Designing a minibinder against acetylglutamate kinase

The target is a Sphingomonadales protein annotated as acetylglutamate kinase, and the sequence here may be one domain of it.

Target sequence: MAIPVQPRTAPDADAIRSIALKTLNALPAEFRAHLGDVVLIVEEFVDEETLAALGIEHPLDLSGLYHGRPVGDKSSMESGALPDRIHLYRRAILEEWIETGIGLDELVAHVMIHEVGHHFGLSDADMHALEDMVGDA

Starting binder, 73 residues: MVIVKDKDYEFKAELVDGELSITMTKLSGVNNKRIERLFQSIAGRADTITLNEARVYLARLADIFFPTYEVIQ

The two are predicted to dock like this:
Amino acid sequence: MAIPVQPRTAPDADAIRSIALKTLNALPAEFRAHLGDVVLIVEEFVDEETLAALGIEHPLDLSGLYHGRPVGDKSSMESGALPDRIHLYRRAILEEWIETGIGLDELVAHVMIHEVGHHFGLSDADMHALEDMVGDA
Amino acid sequence: MVIVKDKDYEFKAELVDGELSITMTKLSGVNNKRIERLFQSIAGRADTITLNEARVYLARLADIFFPTYEVIQ
Repeated sequence: MAIPVQPRTAPDADAIRSIALKTLNALPAEFRAHLGDVVLIVEEFVDEETLAALGIEHPLDLSGLYHGRPVGDKSSMESGALPDRIHLYRRAILEEWIETGIGLDELVAHVMIHEVGHHFGLSDADMHALEDMVGDA
Repeated sequence: MVIVKDKDYEFKAELVDGELSITMTKLSGVNNKRIERLFQSIAGRADTITLNEARVYLARLADIFFPTYEVIQ
């Protein structure tokens, strides 16, 4: 006997945002001070203009993006007062979640730390250490 | 046995002689490479997951790609 089931909603933007906020709050104080009032934006897909600028062919290939002035290139008075943005692209994250089978919390934290680490010019080893520290929190 | 299906695809997870078997049947002429690649990622884990985990993963795939679908148990 077939039992029709209305589709359950996959994890929504609020679920992803909540994990991302927990990750930010678990970062060491020196990173949190630099991130200040960073704005977390969860969207379904990256827009076409951003894809073209980054040379990325498919919107599902970009899970996150840090948008703000490079750390070494800003006037502290002008740039430091304006919030940077971290974009998380829900559909790409969900596909990566299916592909890897890891927990969603772990995946979103990884994306967040990768974008923050890239922004601050961290080595792969430094980013791995941050992931371990945040996972332990 | 669990079947997750819409108009284009049927995904089946079942125990065959105590081993988990995860298969896909195309119900139409549609070829969606993203769906099929993600299905293969799930099926490739058959040796390490339970039937209930397979049901969950197939339902996640369906939630993302299918506006409506059925679960048959």

The site centres on a target helix running from Arg90 to Thr100, where Leu94, Trp97 and Ile98 lie beside the acidic Glu95 and Glu99. His58, Leu60, Asp61 and a loop near the target's N-terminus border it.

All structures here are computed, and the outcomes come from assessing those modelled interfaces, with nothing measured experimentally. Mutations are always in the binder, and residues with three-letter names are the target's unless marked as the binder's. Each variant is made from the running best, initially the starting design, and compared with it.

1. Problem: Arginine 34, in the binder's first helix, rests against Leu60 and forms a salt bridge with Glu95. What follows from mutating arginine 34 to valine? Solution: The variant underperforms badly in silico, and no reliable binding pose emerges. Valine is short and uncharged, so losing both the reach and the salt bridge is the likely cause.

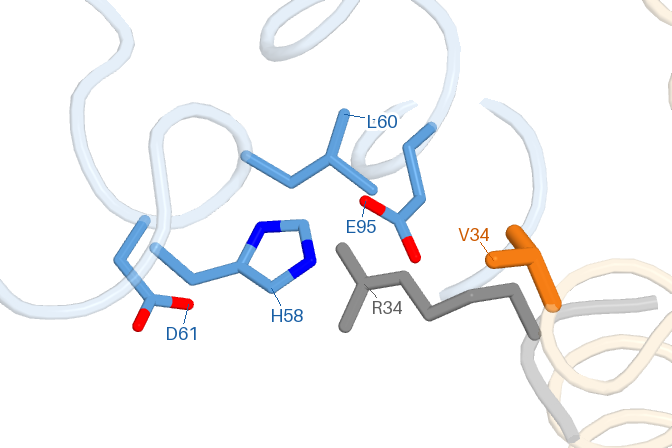
Arginine 34 (gray) to valine (orange), with target His58, Leu60, Asp61 and Glu95 in blue. Dashes in these pictures mark polar contacts in a single prediction; only those that persist from model to model count as bonds in the text.

2. Problem: Arginine 45, in the first helix, hydrogen-bonds to the backbone of Ile98 and Glu99. Isoleucine 64, in the second, touches Leu94 and Ile98 while its backbone bonds to Arg91. What happens on changing arginine 45 to threonine and isoleucine 64 to glutamate? Solution: The pair is predicted to be strongly deleterious. The binder cannot be placed with confidence. Threonine may fall short of the target backbone, and glutamate brings charge to a nonpolar patch, so either could be responsible.

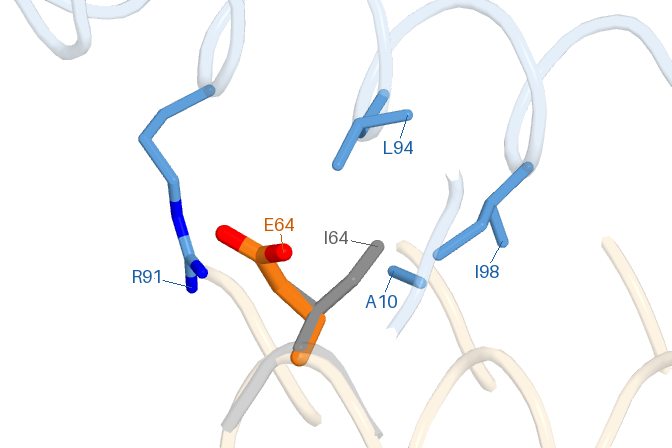
Isoleucine 64 to glutamate, laid onto the earlier design's pose, near target Arg91, Leu94 and Ile98.

3. Problem: Tyrosine 69, in a binder loop, lies against Pro7. How does tyrosine 69 to isoleucine fare? Solution: The modelled interaction gets weaker, and the pose becomes uncertain. Aromatic rings often stack well on proline, which a branched side chain may be unable to imitate.

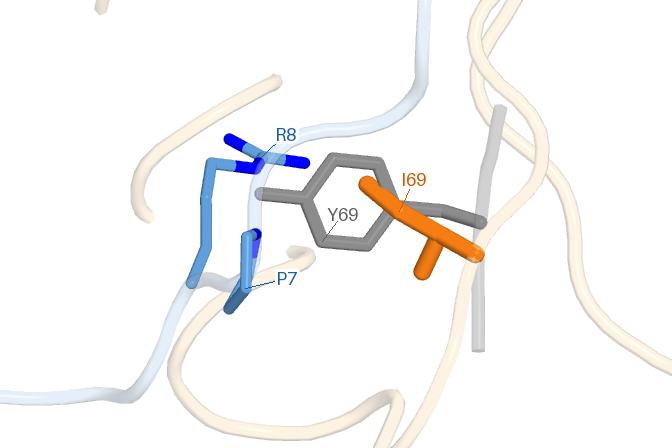
Tyrosine 69 to isoleucine, with target Pro7 and Arg8.

4. Problem: In the second helix, arginine 60 contacts Trp97, and isoleucine 64 contacts Leu94 and Ile98. What comes of arginine 60 to alanine with isoleucine 64 to serine? Solution: This variant far outperforms the start in silico and becomes the running best. The pose shifts, with alanine still against Trp97 and serine keeping only the backbone bond to Arg91. Binder Val56 now meets Trp97, binder Arg34 packs against Glu95 and binder Arg45 reaches Gly101, while binder Leu61 loses its packing with Ile98. Removing the bulky arginine may let the helices settle better, though neither mutation is tested alone.

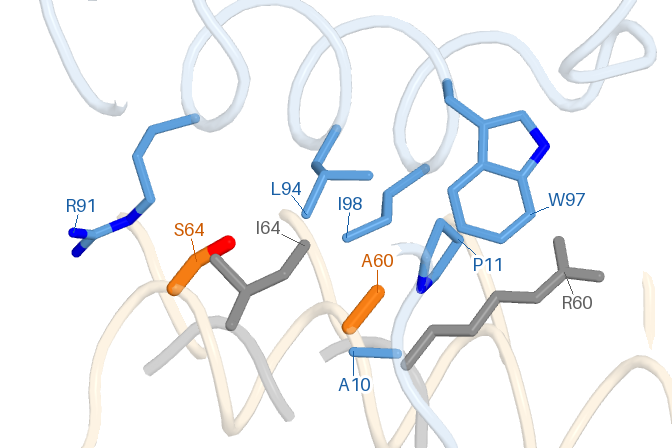
Arginine 60 to alanine and isoleucine 64 to serine, with target Arg91, Leu94, Trp97 and Ile98.

5. Problem: Serine 64 holds Arg91 only through its own backbone. What does serine 64 to asparagine do? Solution: The mutation is predicted to be beneficial and is carried forward. Asparagine keeps that bond, packs against Arg91 and hydrogen-bonds to its backbone. The longer side chain probably spans a gap that serine leaves open.

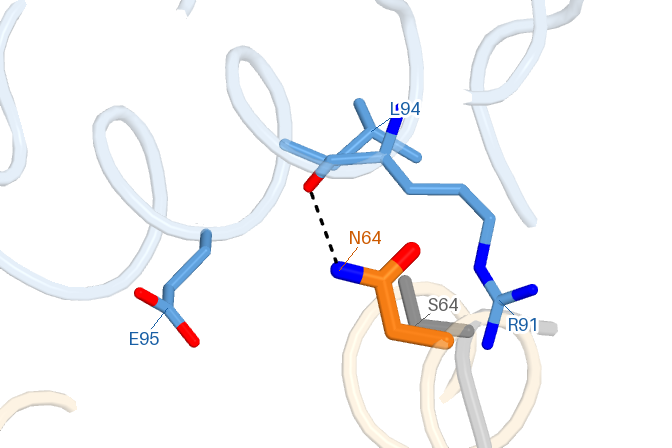
Serine 64 to asparagine, with target Arg91, Leu94 and Glu95.

6. Problem: Alanine 60 sits against Trp97 and Ile98. What is the effect of alanine 60 to tyrosine? Solution: The modelled interaction gets much weaker. Tyrosine adds contacts with Ala10, Pro11 and Leu94 and bonds to the Thr9 backbone. However, binder Ala59 leaves Thr9, and binder Asp63 loses both Ala10 and its salt bridge with Arg90. The large ring seems to make room for itself at its neighbours' expense.

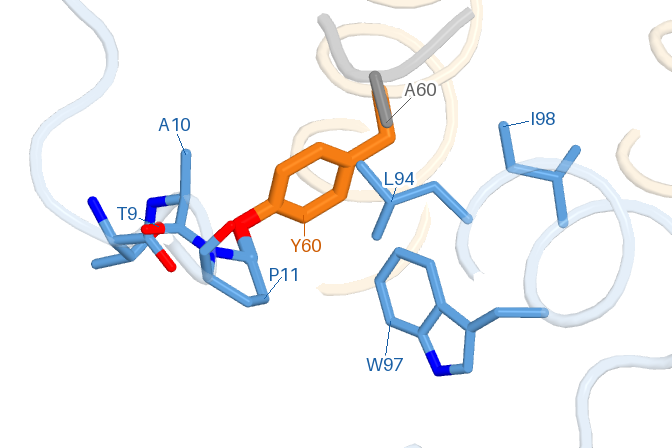
Alanine 60 to tyrosine, with target Thr9, Ala10, Pro11, Leu94, Trp97 and Ile98.

7. Problem: Asparagine 64 packs and hydrogen-bonds with Arg91. How does asparagine 64 to aspartate compare? Solution: It underperforms in silico. Aspartate still touches Arg91 but cannot donate a hydrogen bond to its backbone, and binder Ala60 slips off Ile98. The new negative charge also lies near Glu95, which probably repels it.

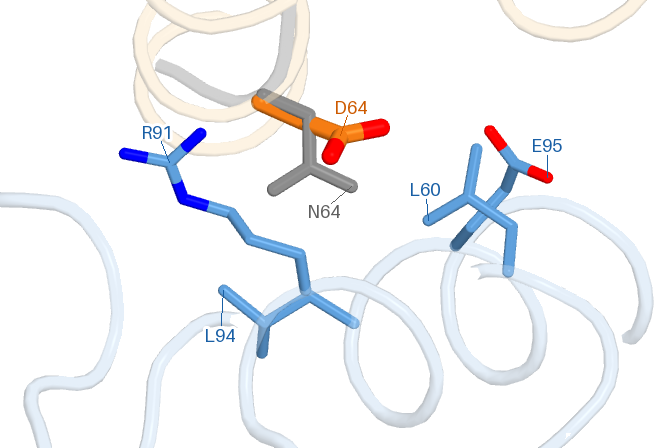
Asparagine 64 to aspartate, with target Leu60, Arg91, Leu94 and Glu95.

8. Problem: Arginine 34 now lies along His58 and Leu60 and forms salt bridges with Asp61 and Glu95. Isoleucine 42, in the same helix, touches Ile98. What results from arginine 34 to alanine with isoleucine 42 to lysine? Solution: The combination is predicted to be highly deleterious, leaving no dependable pose. Alanine cannot make the salt bridges, and lysine puts a charge at a hydrophobic contact, so both may contribute.

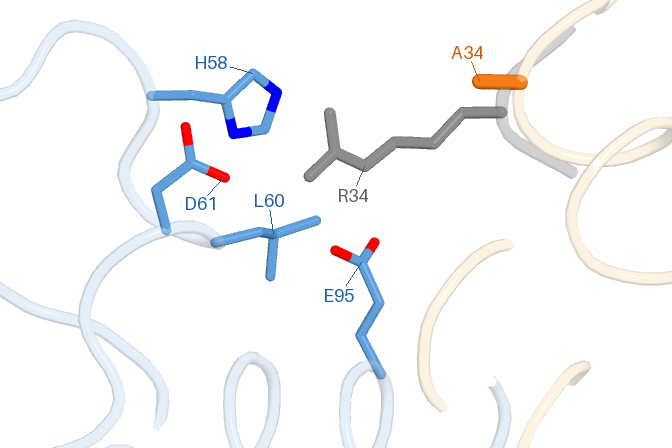
Arginine 34 to alanine, laid onto the earlier design's pose, near target His58, Leu60, Asp61 and Glu95.

9. Problem: Isoleucine 22, in the binder's third strand, has no consistent contact with the target. What does isoleucine 22 to leucine change? Solution: The mutation is predicted to be neutral and is not kept. Leucine likewise makes no lasting contact, and the fold presumably accepts either of these similar side chains.

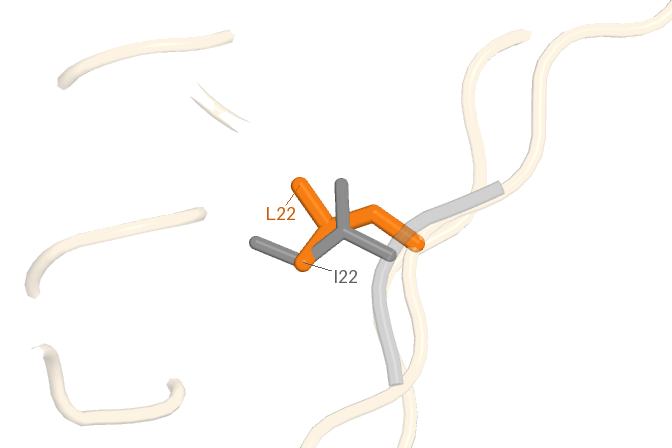
Isoleucine 22 to leucine, with no target residue close enough to be drawn.

10. Problem: Alanine 59, in the second helix, touches Thr9. How does alanine 59 to isoleucine fare? Solution: The modelled interaction stays about the same, so alanine remains. Isoleucine reaches Ala10 as well as Thr9, but extra contact with this possibly flexible loop appears to be worth little.

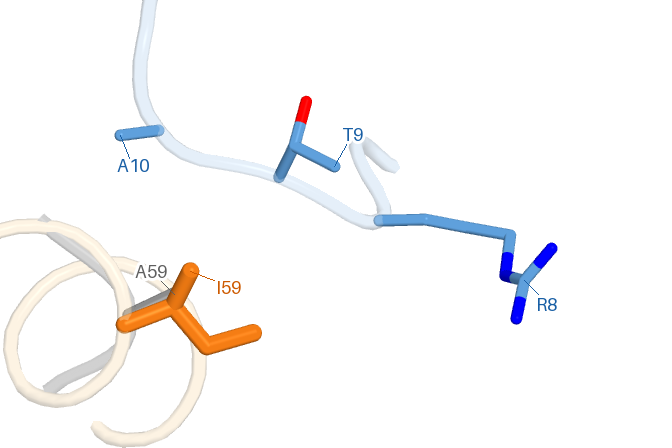
Alanine 59 to isoleucine, with target Arg8, Thr9 and Ala10.

11. Problem: Leucine 38, in the first helix, nestles among Glu95, Ile98 and Glu99, while arginine 55, in the second, grazes Pro7, Arg8 and Thr9. What follows from leucine 38 to valine with arginine 55 to isoleucine? Solution: The variant roughly matches the running best in silico and is set aside. Valine keeps leucine's partners, and isoleucine makes no stable contact. Binder Arg37 gains a salt bridge with Glu95, while binder Asp63 loses Ala10 and the backbone of binder Asn64 releases Arg91. These changes may offset one another.

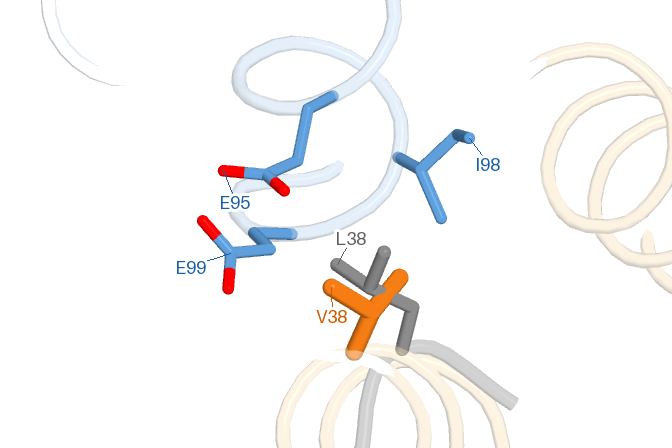
Leucine 38 to valine, with target Glu95, Ile98 and Glu99.

12. Problem: In the second helix, valine 56 rests on Trp97 and leucine 61 only brushes Ile98. What happens with valine 56 to tyrosine and leucine 61 to tyrosine? Solution: The modelled interaction becomes far weaker. Tyrosine 56 touches Pro7, Pro11 and Trp97, tyrosine 61 still hardly meets Ile98, and the backbone of binder Asn64 loses its bond to Arg91. These contacts do not explain so large a drop, although the rings might crowd the interface or the binder's core.

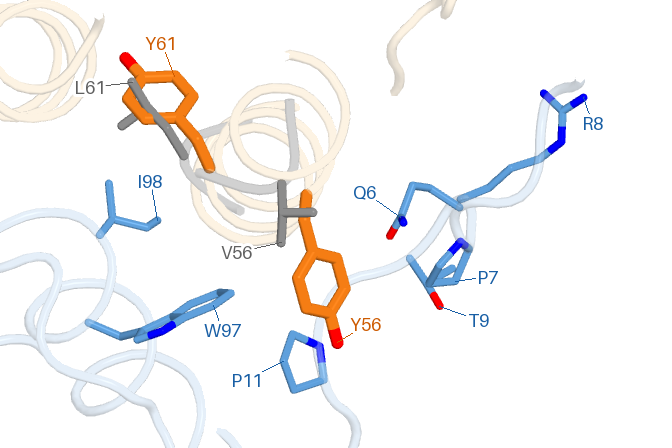
Valine 56 to tyrosine and leucine 61 to tyrosine, with target Pro7, Pro11, Trp97 and Ile98.

13. Problem: Serine 41, in the first helix, contacts Glu99, while glutamine 73, at the binder's end, has no regular partner. What comes of serine 41 to lysine with glutamine 73 to asparagine? Solution: The variant outperforms in silico, and both mutations join the running best. Lysine forms a salt bridge with Glu99, and asparagine just skims Arg8. Binder Arg45 gains a bond to the Glu99 backbone, while binder Ala60 loses Ile98. The charge pair is a plausible reason, but the mutations are not separated here.

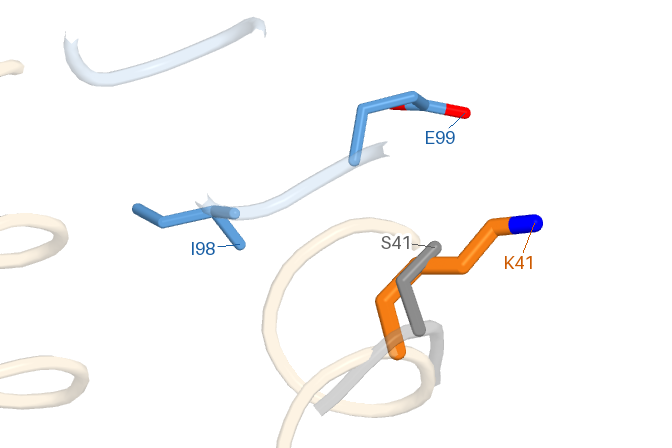
Serine 41 to lysine, with target Ile98 and Glu99.

14. Problem: Lysine 41 pairs with Glu99, and phenylalanine 65, in the second helix, leans on Leu60. What is the effect of lysine 41 to histidine with phenylalanine 65 to arginine? Solution: Together they are predicted to be deleterious. Histidine touches Ile98 and Glu99 and bonds to the latter's backbone, but makes no salt bridge. Arginine leaves Leu60 and scarcely reaches Arg91. Binder Ala59 gains Ala10, while binder Arg45 and Asn64 lose their bonds to the backbones of target Glu99 and Arg91, respectively. The lost hydrophobic packing, the lost polar contacts or both could account for the result.

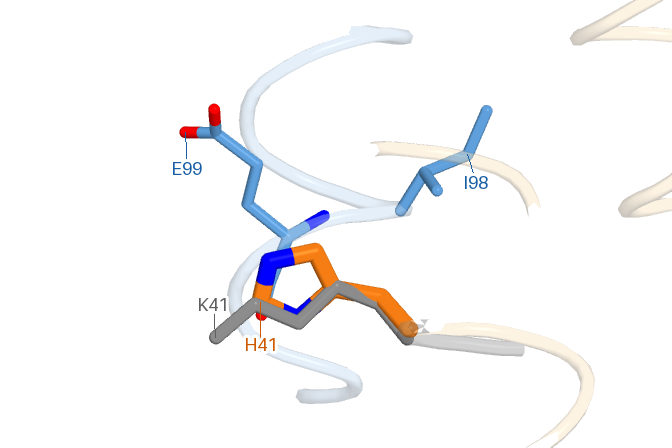
Lysine 41 to histidine, with target Ile98 and Glu99.

15. Problem: The running best still has its salt bridge from lysine 41 to Glu99. What does lysine 41 to asparagine do? Solution: The change is predicted to be neutral, and lysine stays. Asparagine remains against Glu99, but the salt bridge disappears, as does the bond from binder Arg45 to the Glu99 backbone. Both therefore seem dispensable, which cautions against crediting variant 13 to charge alone.

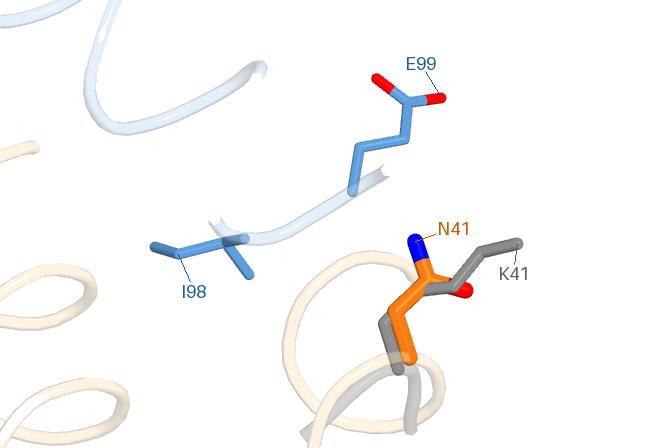
Lysine 41 to asparagine, with target Ile98 and Glu99.

16. Problem: Asparagine 64 lies against Arg91 and bonds to its backbone. How does asparagine 64 to isoleucine compare? Solution: The modelled interaction gets stronger, making this the running best. Isoleucine, the starting residue here, fits against Leu60, Arg91, Leu94 and Glu95, and its own backbone bonds to Arg91. Binder Arg45 loses touch with Gly101. Broad nonpolar packing apparently outweighs asparagine's side-chain hydrogen bond.

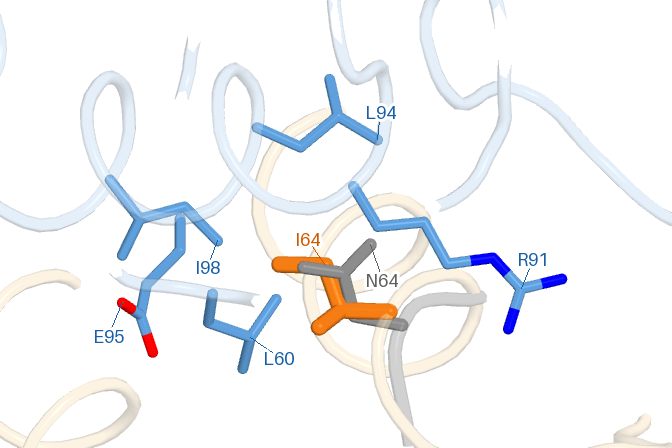
Asparagine 64 to isoleucine, with target Leu60, Arg91, Leu94, Glu95 and Ile98.

17. Problem: In the current pose, tyrosine 69 has no persistent target contact. What results from tyrosine 69 to glutamine? Solution: The variant underperforms in silico. Glutamine finds no partner either, binder Ala60 gains Leu94, and the backbone of binder Ile64 loses its bond to Arg91. Direct contacts at position 69 offer no explanation. Since isoleucine also fares worse there, tyrosine may support the binder's own structure.

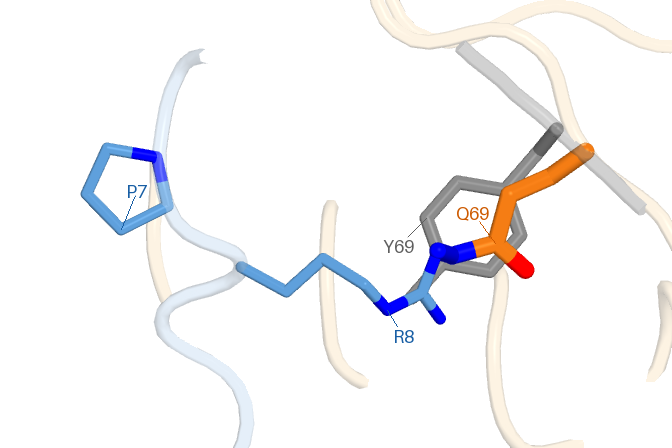
Tyrosine 69 to glutamine, with target Pro7 and Arg8.

18. Problem: Alanine 59 touches Thr9, and isoleucine 64 sits among Leu60, Arg91, Leu94 and Glu95. What happens with alanine 59 to glutamine and isoleucine 64 to glutamate? Solution: The modelled interaction gets much weaker. Glutamine only grazes Arg8, Thr9 and Ala10. Glutamate keeps contact with Leu60 and Arg91, but loses Leu94 and the backbone bond and brings its charge close to Glu95. Repulsion would agree with the aspartate in variant 7, although glutamine may share the blame.

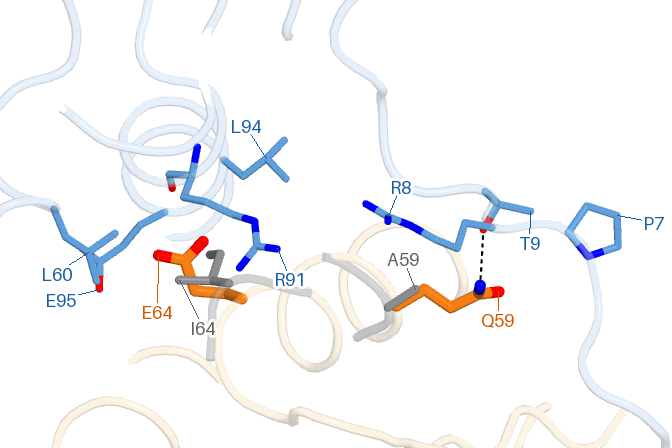
Alanine 59 to glutamine and isoleucine 64 to glutamate, with target Arg8, Thr9, Leu60, Arg91, Leu94 and Glu95.

The overall best is variant 16, which far outperforms the start in silico and has a confidently predicted interface. It carries serine 41 to lysine, arginine 60 to alanine and glutamine 73 to asparagine, with position 64 back at isoleucine.

Final sequence: MVIVKDKDYEFKAELVDGELSITMTKLSGVNNKRIERLFQKIAGRADTITLNEARVYLAALADIFFPTYEVIN

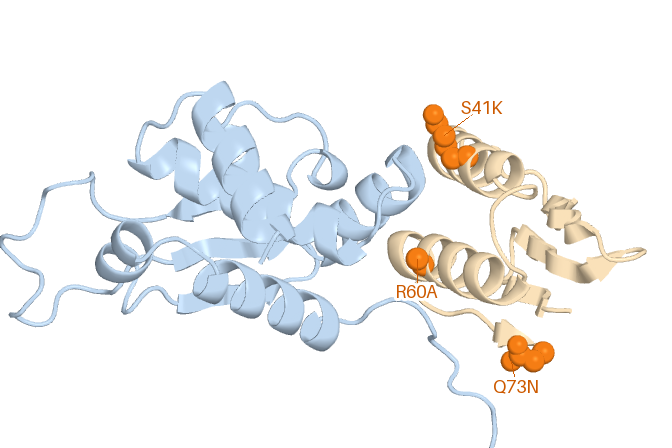
The whole final complex, with the target pale blue, the binder pale orange and side chains that differ from the start as orange spheres.

The predictions favor a binder whose first helix meets the target's acidic residues with long, basic side chains. Arginine 34, bridging Asp61 and Glu95, has the clearest support. In the final model, arginine 37 pairs with Glu99, arginine 45 bonds to the target backbone, and leucine 38 and isoleucine 42 cover Ile98. Position 41 accepts lysine or asparagine about equally.

On the second helix, the predictions favor close hydrophobic fit: a small residue at position 60 against Trp97, and isoleucine at 64 between Leu60 and Leu94. Around them, valine 56 and tyrosine 57 meet Trp97, aspartate 63 pairs with Arg90, and phenylalanine 65 covers Leu60. Tyrosine 69 is worth keeping despite lacking steady contact. The changes to avoid, by these predictions, are a short nonpolar residue at 34, bulk at 60, tyrosines at 56 and 61 together, and negative charge at 64 beside Glu95.